# Antibody design against an actinomycete helix-turn-helix protein

The antibody variable fragment covered a mixed surface on a helix-turn-helix domain-containing protein from Actinomycetes. Nonpolar side chains from helices and loops lay beside charged residues and exposed backbone groups.

Target sequence: MITSSLTHEELLRLPAIVDLSTAARALGVGRTKAYELAKQDLFPCSVLRIGTSYRVRTADLLRLVGIERHGADQEDPSDRTGG

Starting heavy and light chains: VH: EVQLQQSGAELVKPGASVKLSCTASGFTFTDSSMHWVKQRPEQGLEWIGRINPSTGSTKYDPKFQGKATITADTSSNTAYLQLSSLTSEDTAVYYCARENFMDYWGQGTTLTVSS VL: DIVLTQSQKFMSTSVGDRVSVTCKASQNVDNFVAWYQQKPGQSPKALIYSQGFRASGVPDRFTGSGSGTDFTLTISNVQSEDLAEYFCQQLSTLPLTFGGGTKLEIK

Backbone model:
């Protein structure tokens, strides 16, 4: 199992929904292990099945890793006004 | 604002069955797995099993296979734990919890099995 | 089943101290360990996932460390509200399993 972690800045710039491979990198989990966890429903946060792919909400990843968003100085690039 | 509200305490006789409930609010019920955990003072926390409400898929600790049945009703956002053929070993507090990393827990339901 | 052993069942400490709760797994669980806090009369509350991912709202004086089979929850600058039982959990393999718990008493 080999993982690479995203930096704090990279995490804050993720789109609103990411694929499982990206979610695995955010959590420091190897890609193969992440897919095994998702298939057994062992991934630590919710995994959405959209079509034939697994997806994870970035908000859930940020909450799980304890990263806060700062609305005064930064805007979430995956977010849109009006919503 | 996430809440898991469990049904009230139960006092039942050996050999009976009981069905405990856990009603969810503050999140999309079908997006999360729902777990049941048994707690006795000297036995600690024991994972019973879980359900994925979107598919109905369940997994159980083998020790609870045949004892426990986990179901969910997506129209009422409620997960259930049914326990059959009750014995004194089933006397415990039962918790529901959300997700594999159990970030939110219900308040617990005390089940007492007594003659 | 993966057995998690918390060798200290009871610990006593004072406000301001640093305390470490240990958890040993019977086999490798990589980083897939969580920690929970249960205050008297309450349900468990999530503290930490993996080595250092704190759940939302958990003070930074709670830190997790370890990998493989040996894990530690460290509470620095202990506060009176930290009176609780602490449980580790492995999330690597079904069935999910918990440690036996460590009761922390604050003088």
């Amino acid at each position: 199992m080999i993982t690479s972690s995203l930096t704090h800045e990279e995490l804050l710039r993720l789109p609103a929904i990411v694929d499982l491979s990206t979610a695995a990198r955010a959590l420091g989990v190897g890609r193969t292990k992440a897919y095994e966890l998702a298939k057994q429903d062992l991934f630590p946060c919710s995994v959405l099945r959209i079509g034939t792919s697994y997806r994870v909400r970035t908000a859930d990843l940020l909450r799980l890793v304890g990263i806060e968003r700062h609305g005064a100085d930064q805007e979430d690039p995956s977010d849109r006004t009006g919503g | 604002e996430v809440q898991l509200q469990q049904s009230g305490a139960e006092l039942v006789k050996p050999g009976a069955s009981v069905k405990l409930s856990c009603t969810a609010s503050g999140f999309t019920f079908t997006d999360s797995s729902m777990h049941w955990v048994k707690q006795r003072p000297e036995q600690g926390l024991e994972w019973i099993g879980r359900i994925n409400p979107s598919t109905g898929s369940t997994k159980y600790d083998p020790k609870f296979q045949g004892k426990a049945t986990i179901t969910a009703d997506t129209s009422s956002n409620t997960a259930y734990l049914q326990l059959s053929s009750l014995t004194s070993e089933d006397t415990a507090v039962y918790y529901c919890a959300r997700e594999n990393f159990m970030d939110y827990w219900g308040q617990g339901t005390t089940l007492t099995v007594s003659s | 089943d993966i057995v998690l052993t918390q060798s200290q069942k009871f610990m006593s400490t004072s406000v301001g101290d640093r305390v470490s709760v240990t958890c040993k797994a019977s086999q490798n669980v990589d980083n897939f360990v969580a920690w929970y806090q249960q205050k008297p009369g309450q349900s468990p509350k999530a503290l930490i996932y993996s080595q250092g991912f704190r759940a939302s709202g958990v003070p930074d004086r709670f830190t997790g460390s370890g990998s493989g089979t040996d894990f530690t929850l460290t509470i620095s600058n202990v506060q009176s509200e930290d009176l609780a039982e602490y449980f580790c959990q492995q999330l690597s393999t079904l069935p999910l399993t918990f440690g036996g718990g460590t009761k922390l008493e604050i003088k």

All structures and outcomes here were computed, so they may not reflect real binding. Numbering runs sequentially along each chain, and antibody residues are labelled heavy or light. Each design was compared with the parent sequence, the best found up to that point.

## Design 1

Isoleucine in place of light Tyr49 and valine in place of light Leu94 were modelled, and appeared to leave binding about the same. Framework Ile49 kept the tyrosine's contact with target Leu64 but lost target Pro44, while Val94 in CDR-L3 still rested on target Leu42. Although the pose shifted, smaller nonpolar side chains seemed adequate. Neither edit was kept.

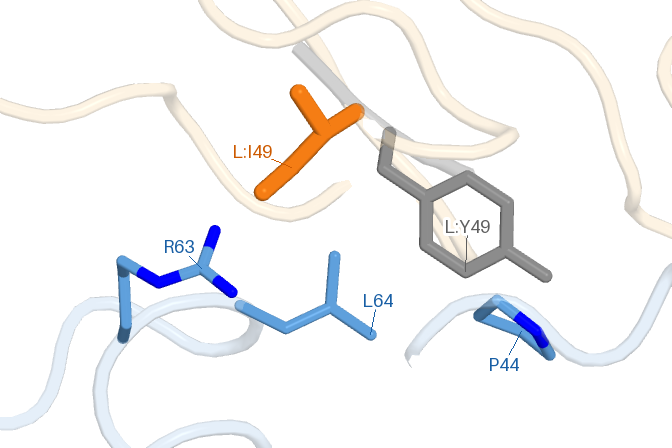
Isoleucine in place of light Tyr49 near target Pro44, Arg63 and Leu64, with the old side chain gray, the new one orange and target residues blue. Each close-up shows one of several predicted models, with close polar atoms joined by dashes; a bond that most other predictions lack is treated as absent in the text.

## Design 2

With threonine in place of heavy Asn52, isoleucine in place of heavy Arg98, leucine in place of light Asp30 and valine in place of light Leu91, recognition was predicted to deteriorate. Heavy Arg98 had stood near the like-charged target Arg63, and the others had only grazed the target. The variant could not be placed reliably, so contacts could not explain the decline. The parent sequence stood.

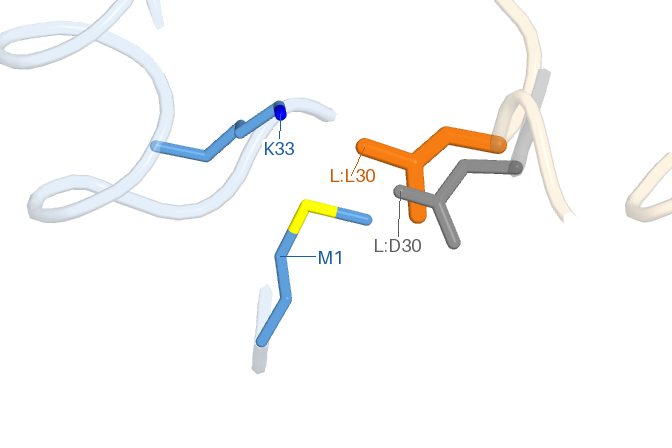
Leucine in place of light Asp30, overlaid on the earlier pose near target Met1 and Lys33.

## Design 3

The likely effect of glutamate in place of light Asp30, valine in place of light Tyr49, and tyrosine in place of both light Phe53 and light Ser56 was that binding got neither stronger nor weaker. Val49 lost target Pro44 and Leu64, although heavy Phe101 picked up the proline. Tyr53 in CDR-L2 kept target Val65 but lost target Leu27. Glu30 and Tyr56 made only glancing contact. None was retained.

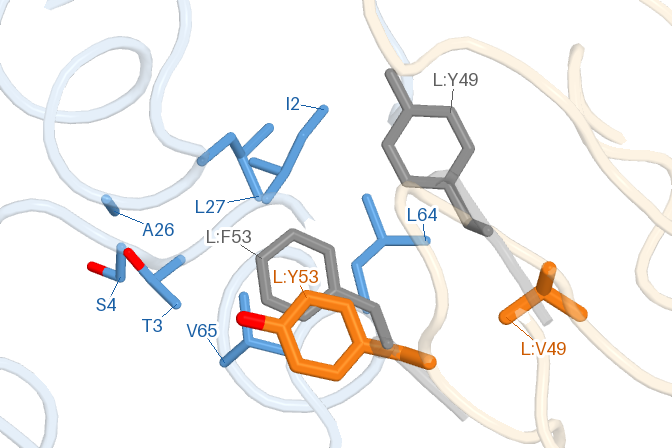
Tyrosine in place of light Phe53 and valine in place of light Tyr49, near target Leu27, Leu64 and Val65.

## Design 4

Aspartate in place of heavy Arg98 and glutamine in place of heavy Glu99, both in CDR-H3, appeared in the model to leave binding largely unaffected. Asp98 removed the like-charge pairing with target Arg63 but made no steady contact itself. Gln99 traded contacts with target Cys45 and Ser46 for a hydrogen bond to the backbone of target Asp41, which heavy Arg50 and Asn100 released. Gains and losses perhaps cancelled, and both edits were dropped.

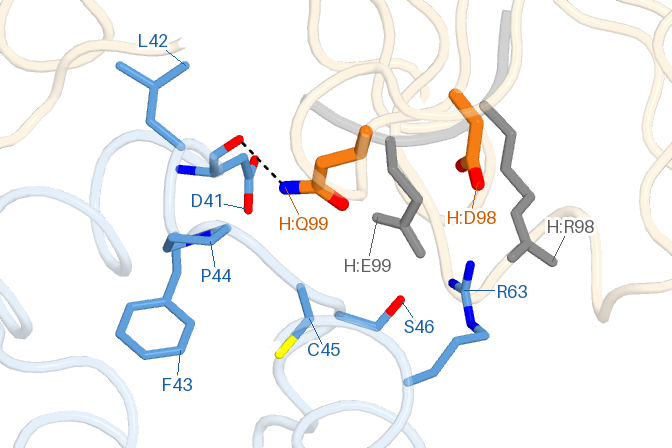
Glutamine in place of heavy Glu99 and aspartate in place of heavy Arg98, near target Asp41, Ser46 and Arg63.

## Design 5

With glutamine in place of heavy Ser32 and isoleucine in place of light Arg54, recognition was expected to continue much as before. Gln32 brushed target Ser46, as the serine had, and Ile54 lost only faint contact with target Val65 and Gly66. Both positions seemed peripheral, and the parent sequence remained.

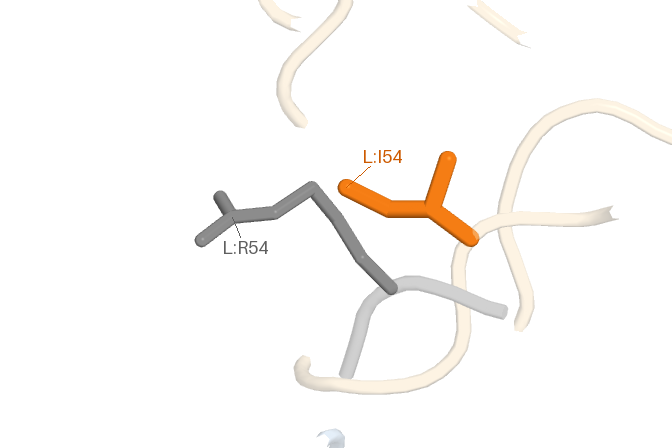
Isoleucine in place of light Arg54, with no target residue close enough to be drawn.

## Design 6

Glycine in place of heavy Arg50 and tryptophan in place of light Phe32 had little predicted effect on binding. Glycine gave up the arginine's hydrogen bonds to the backbone of target Gln40 and Asp41. In CDR-L1, tryptophan preserved packing on target Val29, Lys33 and Leu37 and also reached Pro44. The larger ring, or a new salt bridge from heavy Glu99 to target Arg63, may have offset the loss. Neither edit was adopted.

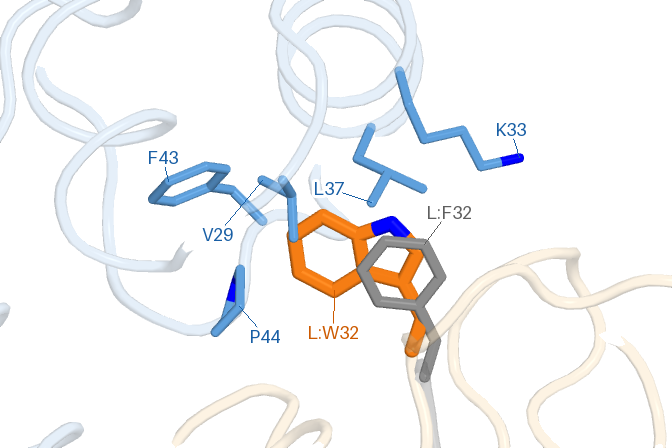
Tryptophan in place of light Phe32, near target Val29, Lys33, Leu37 and Pro44.

## Design 7

Serine in place of heavy Arg98 and leucine in place of heavy Phe101 were modelled, and binding appeared essentially unchanged. Leu101 kept target Leu64 and took over target Pro44 from light Tyr49, suggesting that an aromatic ring was unnecessary. Removing the positive charge near target Arg63 again brought no net benefit. Both edits were set aside.

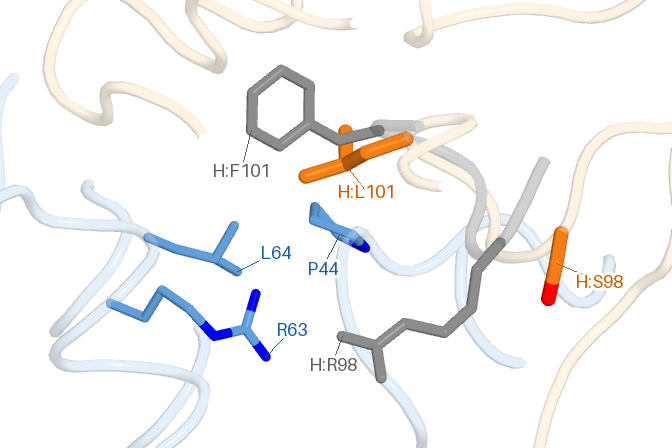
Leucine in place of heavy Phe101 and serine in place of heavy Arg98, near target Pro44, Arg63 and Leu64.

## Design 8

With glutamate in place of heavy Asp31, leucine in place of light Gln51, tyrosine in place of light Phe53 and asparagine in place of light Ser92, recognition was predicted to improve. The longer Glu31 kept the salt bridge to target Arg57 and added packing and a backbone hydrogen bond there. Leu51, where glutamine had made no steady contact, settled on the nonpolar target Leu27 and Val29 and bonded backbone to backbone with target Ile2.

Tyr53 extended its packing to target Thr3 and Leu64 and hydrogen-bonded to the backbone of target Ser4 and Leu27. It had not done so in design 3, so its contribution probably depended on its neighbours. Asn92 turned a light touch on target Lys33 into a hydrogen bond. No edit could be credited alone, and all four entered the parent sequence.

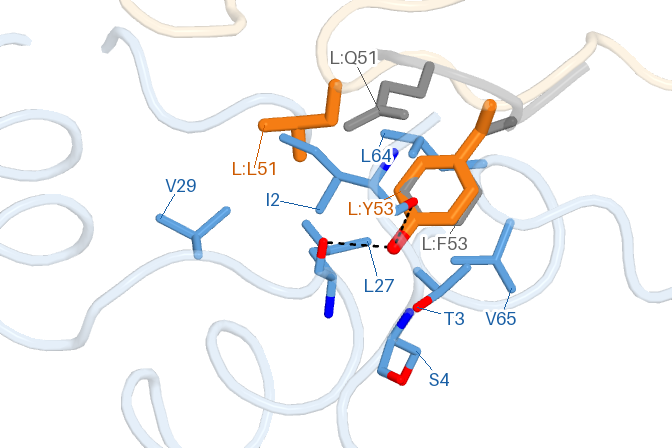
Tyrosine in place of light Phe53 and leucine in place of light Gln51, near target Ile2, Ser4, Leu27 and Val29.

## Design 9

The likely effect of lysine in place of both light Thr93 and light Leu94 was that binding stayed about level. Lys93 remained marginal. Lys94 still lay against target Leu42, presumably through its hydrocarbon stem, and gained a hydrogen bond to the backbone of target Gln40 as heavy Arg50 lost one. Neither lysine was kept.

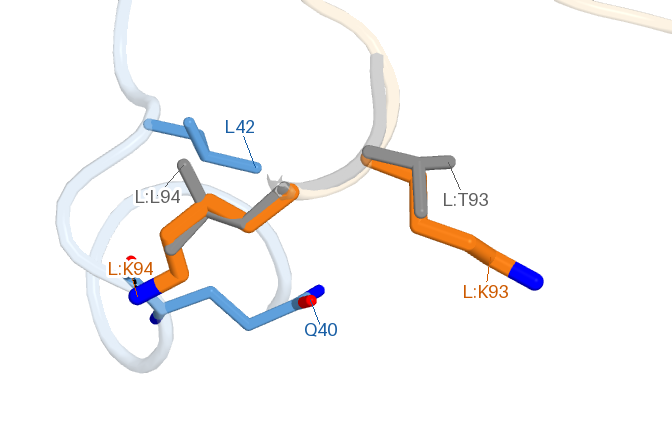
Lysine in place of light Leu94 and light Thr93, near target Gln40 and Leu42.

## Design 10

Glycine in place of light Phe32 and threonine in place of light Gly52 were modelled, and appeared to impair binding. Losing the ring ended its packing on target Val29, Lys33 and Leu37, and Thr52 made no steady contact. The pose shifted, and light Leu51 left target Leu27 and Val29. Uncovering this nonpolar patch was the probable cost, and the edits were discarded.

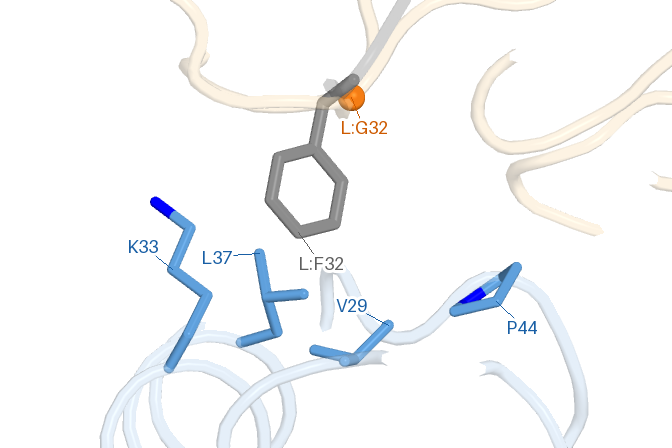
Glycine in place of light Phe32, near target Val29, Lys33 and Leu37.

## Design 11

With arginine in place of light Asn31 and glycine in place of light Ser50, recognition was expected to improve. Arg31 kept the packing on target Ile2 and added a hydrogen bond to the backbone of target Gly28, a plausible use of its long reach. Gly50 gave up only slight contact with target Pro44. Their effects were not separated, and both joined the parent sequence.

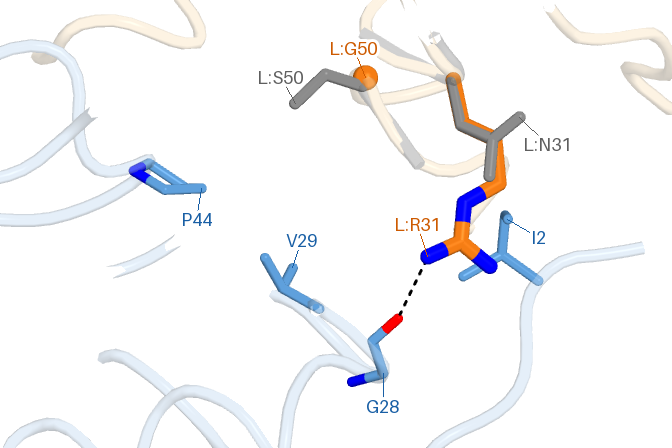
Arginine in place of light Asn31 and glycine in place of light Ser50, near target Ile2, Gly28 and Pro44.

## Design 12

The likely effect of valine in place of heavy Pro53 and glutamine in place of heavy Ser54 was that binding got stronger. Neither original CDR-H2 residue had made steady contact, but the longer Gln54 hydrogen-bonded to the backbone of target Val47. Val53 stayed clear, though replacing proline may have freed the loop. Heavy Asn52 also gained a hydrogen bond to target Asp41, and heavy Glu31 packed against target Leu48. Both edits were carried forward.

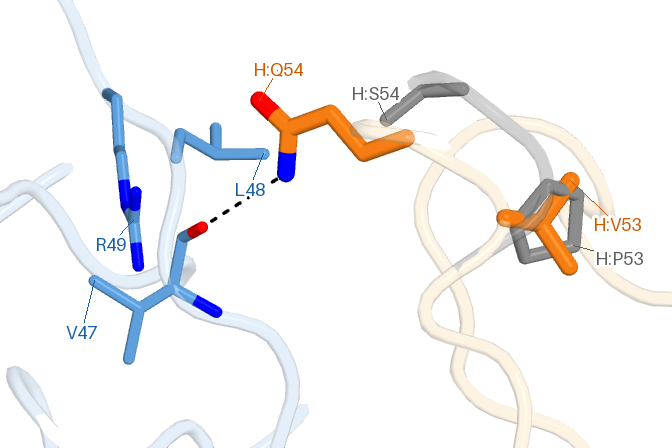
Glutamine in place of heavy Ser54 and valine in place of heavy Pro53, near target Val47, Leu48 and Arg49.

## Design 13

Valine in place of heavy Ser33 and tyrosine in place of light Phe32 appeared in the model to impair binding. Heavy position 33 had no steady contact either way. Tyr32 kept target Lys33 and Leu37 but lost Val29, and heavy Arg50 released the backbone of target Asp41. Since tryptophan had been tolerated, the hydroxyl was a likelier problem than bulk, although the valine could not be excluded. The parent sequence stood.

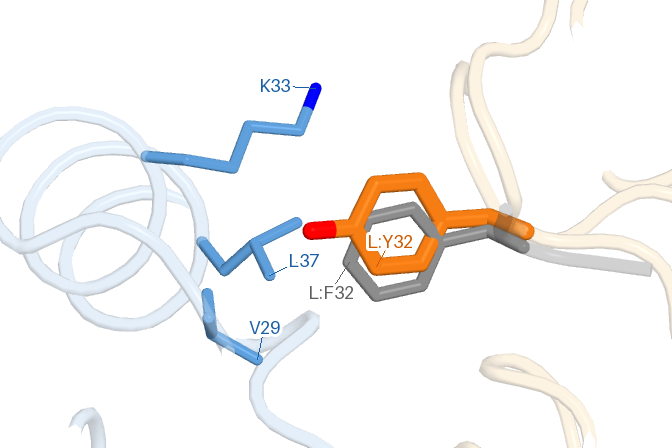
Tyrosine in place of light Phe32, near target Val29, Lys33 and Leu37.

## Design 14

With asparagine in place of heavy Ser32, serine in place of heavy Thr55, alanine in place of heavy Ser57 and leucine in place of light Arg31, recognition was predicted to deteriorate. Asn32 gained a hydrogen bond to target Ser46, while Ser55 and Ala57 made no steady contact. Leu31 touched target Ile2 but could not replace the arginine's bond to target Gly28, and light Phe32 lost target Val29. These losses probably outweighed the gains, and nothing was kept.

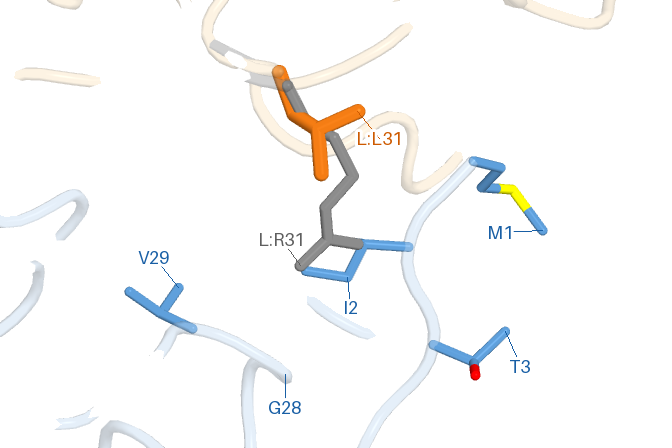
Leucine in place of light Arg31, near target Ile2, Gly28 and Val29.

## Design 15

The likely effect of aspartate in place of heavy Asn52, tyrosine in place of heavy Asn100, glutamate in place of light Asp30 and phenylalanine in place of light Asn92 was that binding got much weaker. Asp52 gained a salt bridge to target Arg49 but faced target Asp41 with a like charge instead of a hydrogen bond. Tyr100 packed on target Leu42, Phe43 and Pro44 but lost the asparagine's bonds to the backbone of target Asp41 and Phe43. At target Lys33, Glu30 lost a salt bridge and Phe92 exchanged a hydrogen bond for packing. Added packing apparently could not replace these polar contacts, and all four edits were discarded.

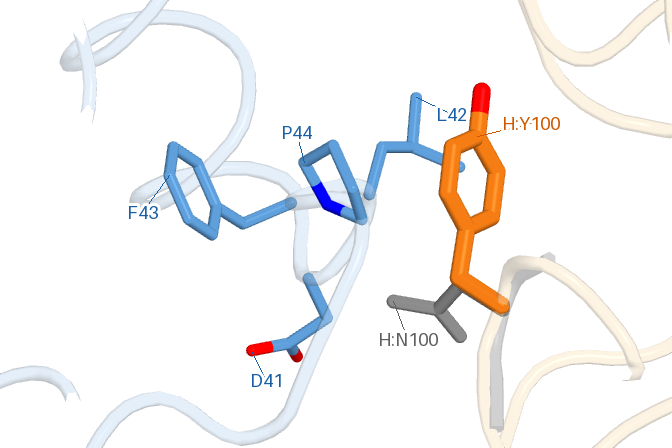
Tyrosine in place of heavy Asn100, near target Asp41, Leu42, Phe43 and Pro44.

## What the target wanted from a binder

Design 12, which combined the edits of designs 8, 11 and 12, was the best overall. It was predicted to bind far better than the start, with moderate confidence in its interface.

Final sequences: VH: EVQLQQSGAELVKPGASVKLSCTASGFTFTESSMHWVKQRPEQGLEWIGRINVQTGSTKYDPKFQGKATITADTSSNTAYLQLSSLTSEDTAVYYCARENFMDYWGQGTTLTVSS VL: DIVLTQSQKFMSTSVGDRVSVTCKASQNVDRFVAWYQQKPGQSPKALIYGLGYRASGVPDRFTGSGSGTDFTLTISNVQSEDLAEYFCQQLNTLPLTFGGGTKLEIK

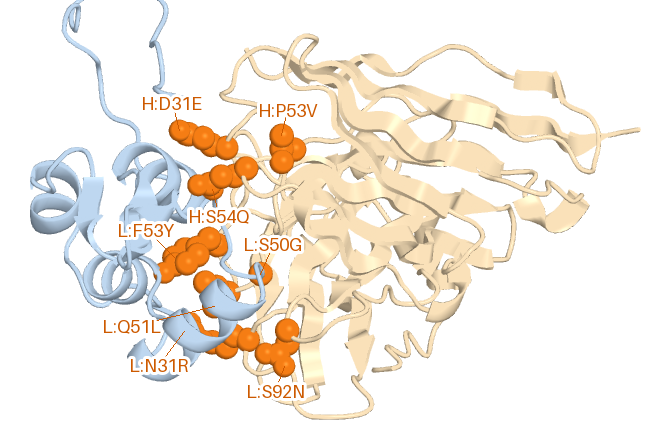
The final complex, with the target pale blue, the binder pale orange and side chains that differ from the start as orange spheres.

The predictions favored nonpolar cover for target Leu27, Val29, Leu37, Leu64 and Val65, supplied by light Phe32, Leu51 and Tyr53. Light positions 49 and 94 and heavy position 101 tolerated other side chains.

Around this packing, they favored hydrogen-bond donors that reached the target backbone: light Arg31 and Tyr53, and heavy Gln54 and Asn100. Target Arg57 was matched by acidic heavy Glu31, target Lys33 by light Asp30 and Asn92, and target Asp41 by heavy Arg50 and Asn52.

Although edits were never tested singly, the predictions argued against losing contact with target Val29, placing an acid beside target Asp41, and trading well-placed hydrogen bonds for nonpolar bulk.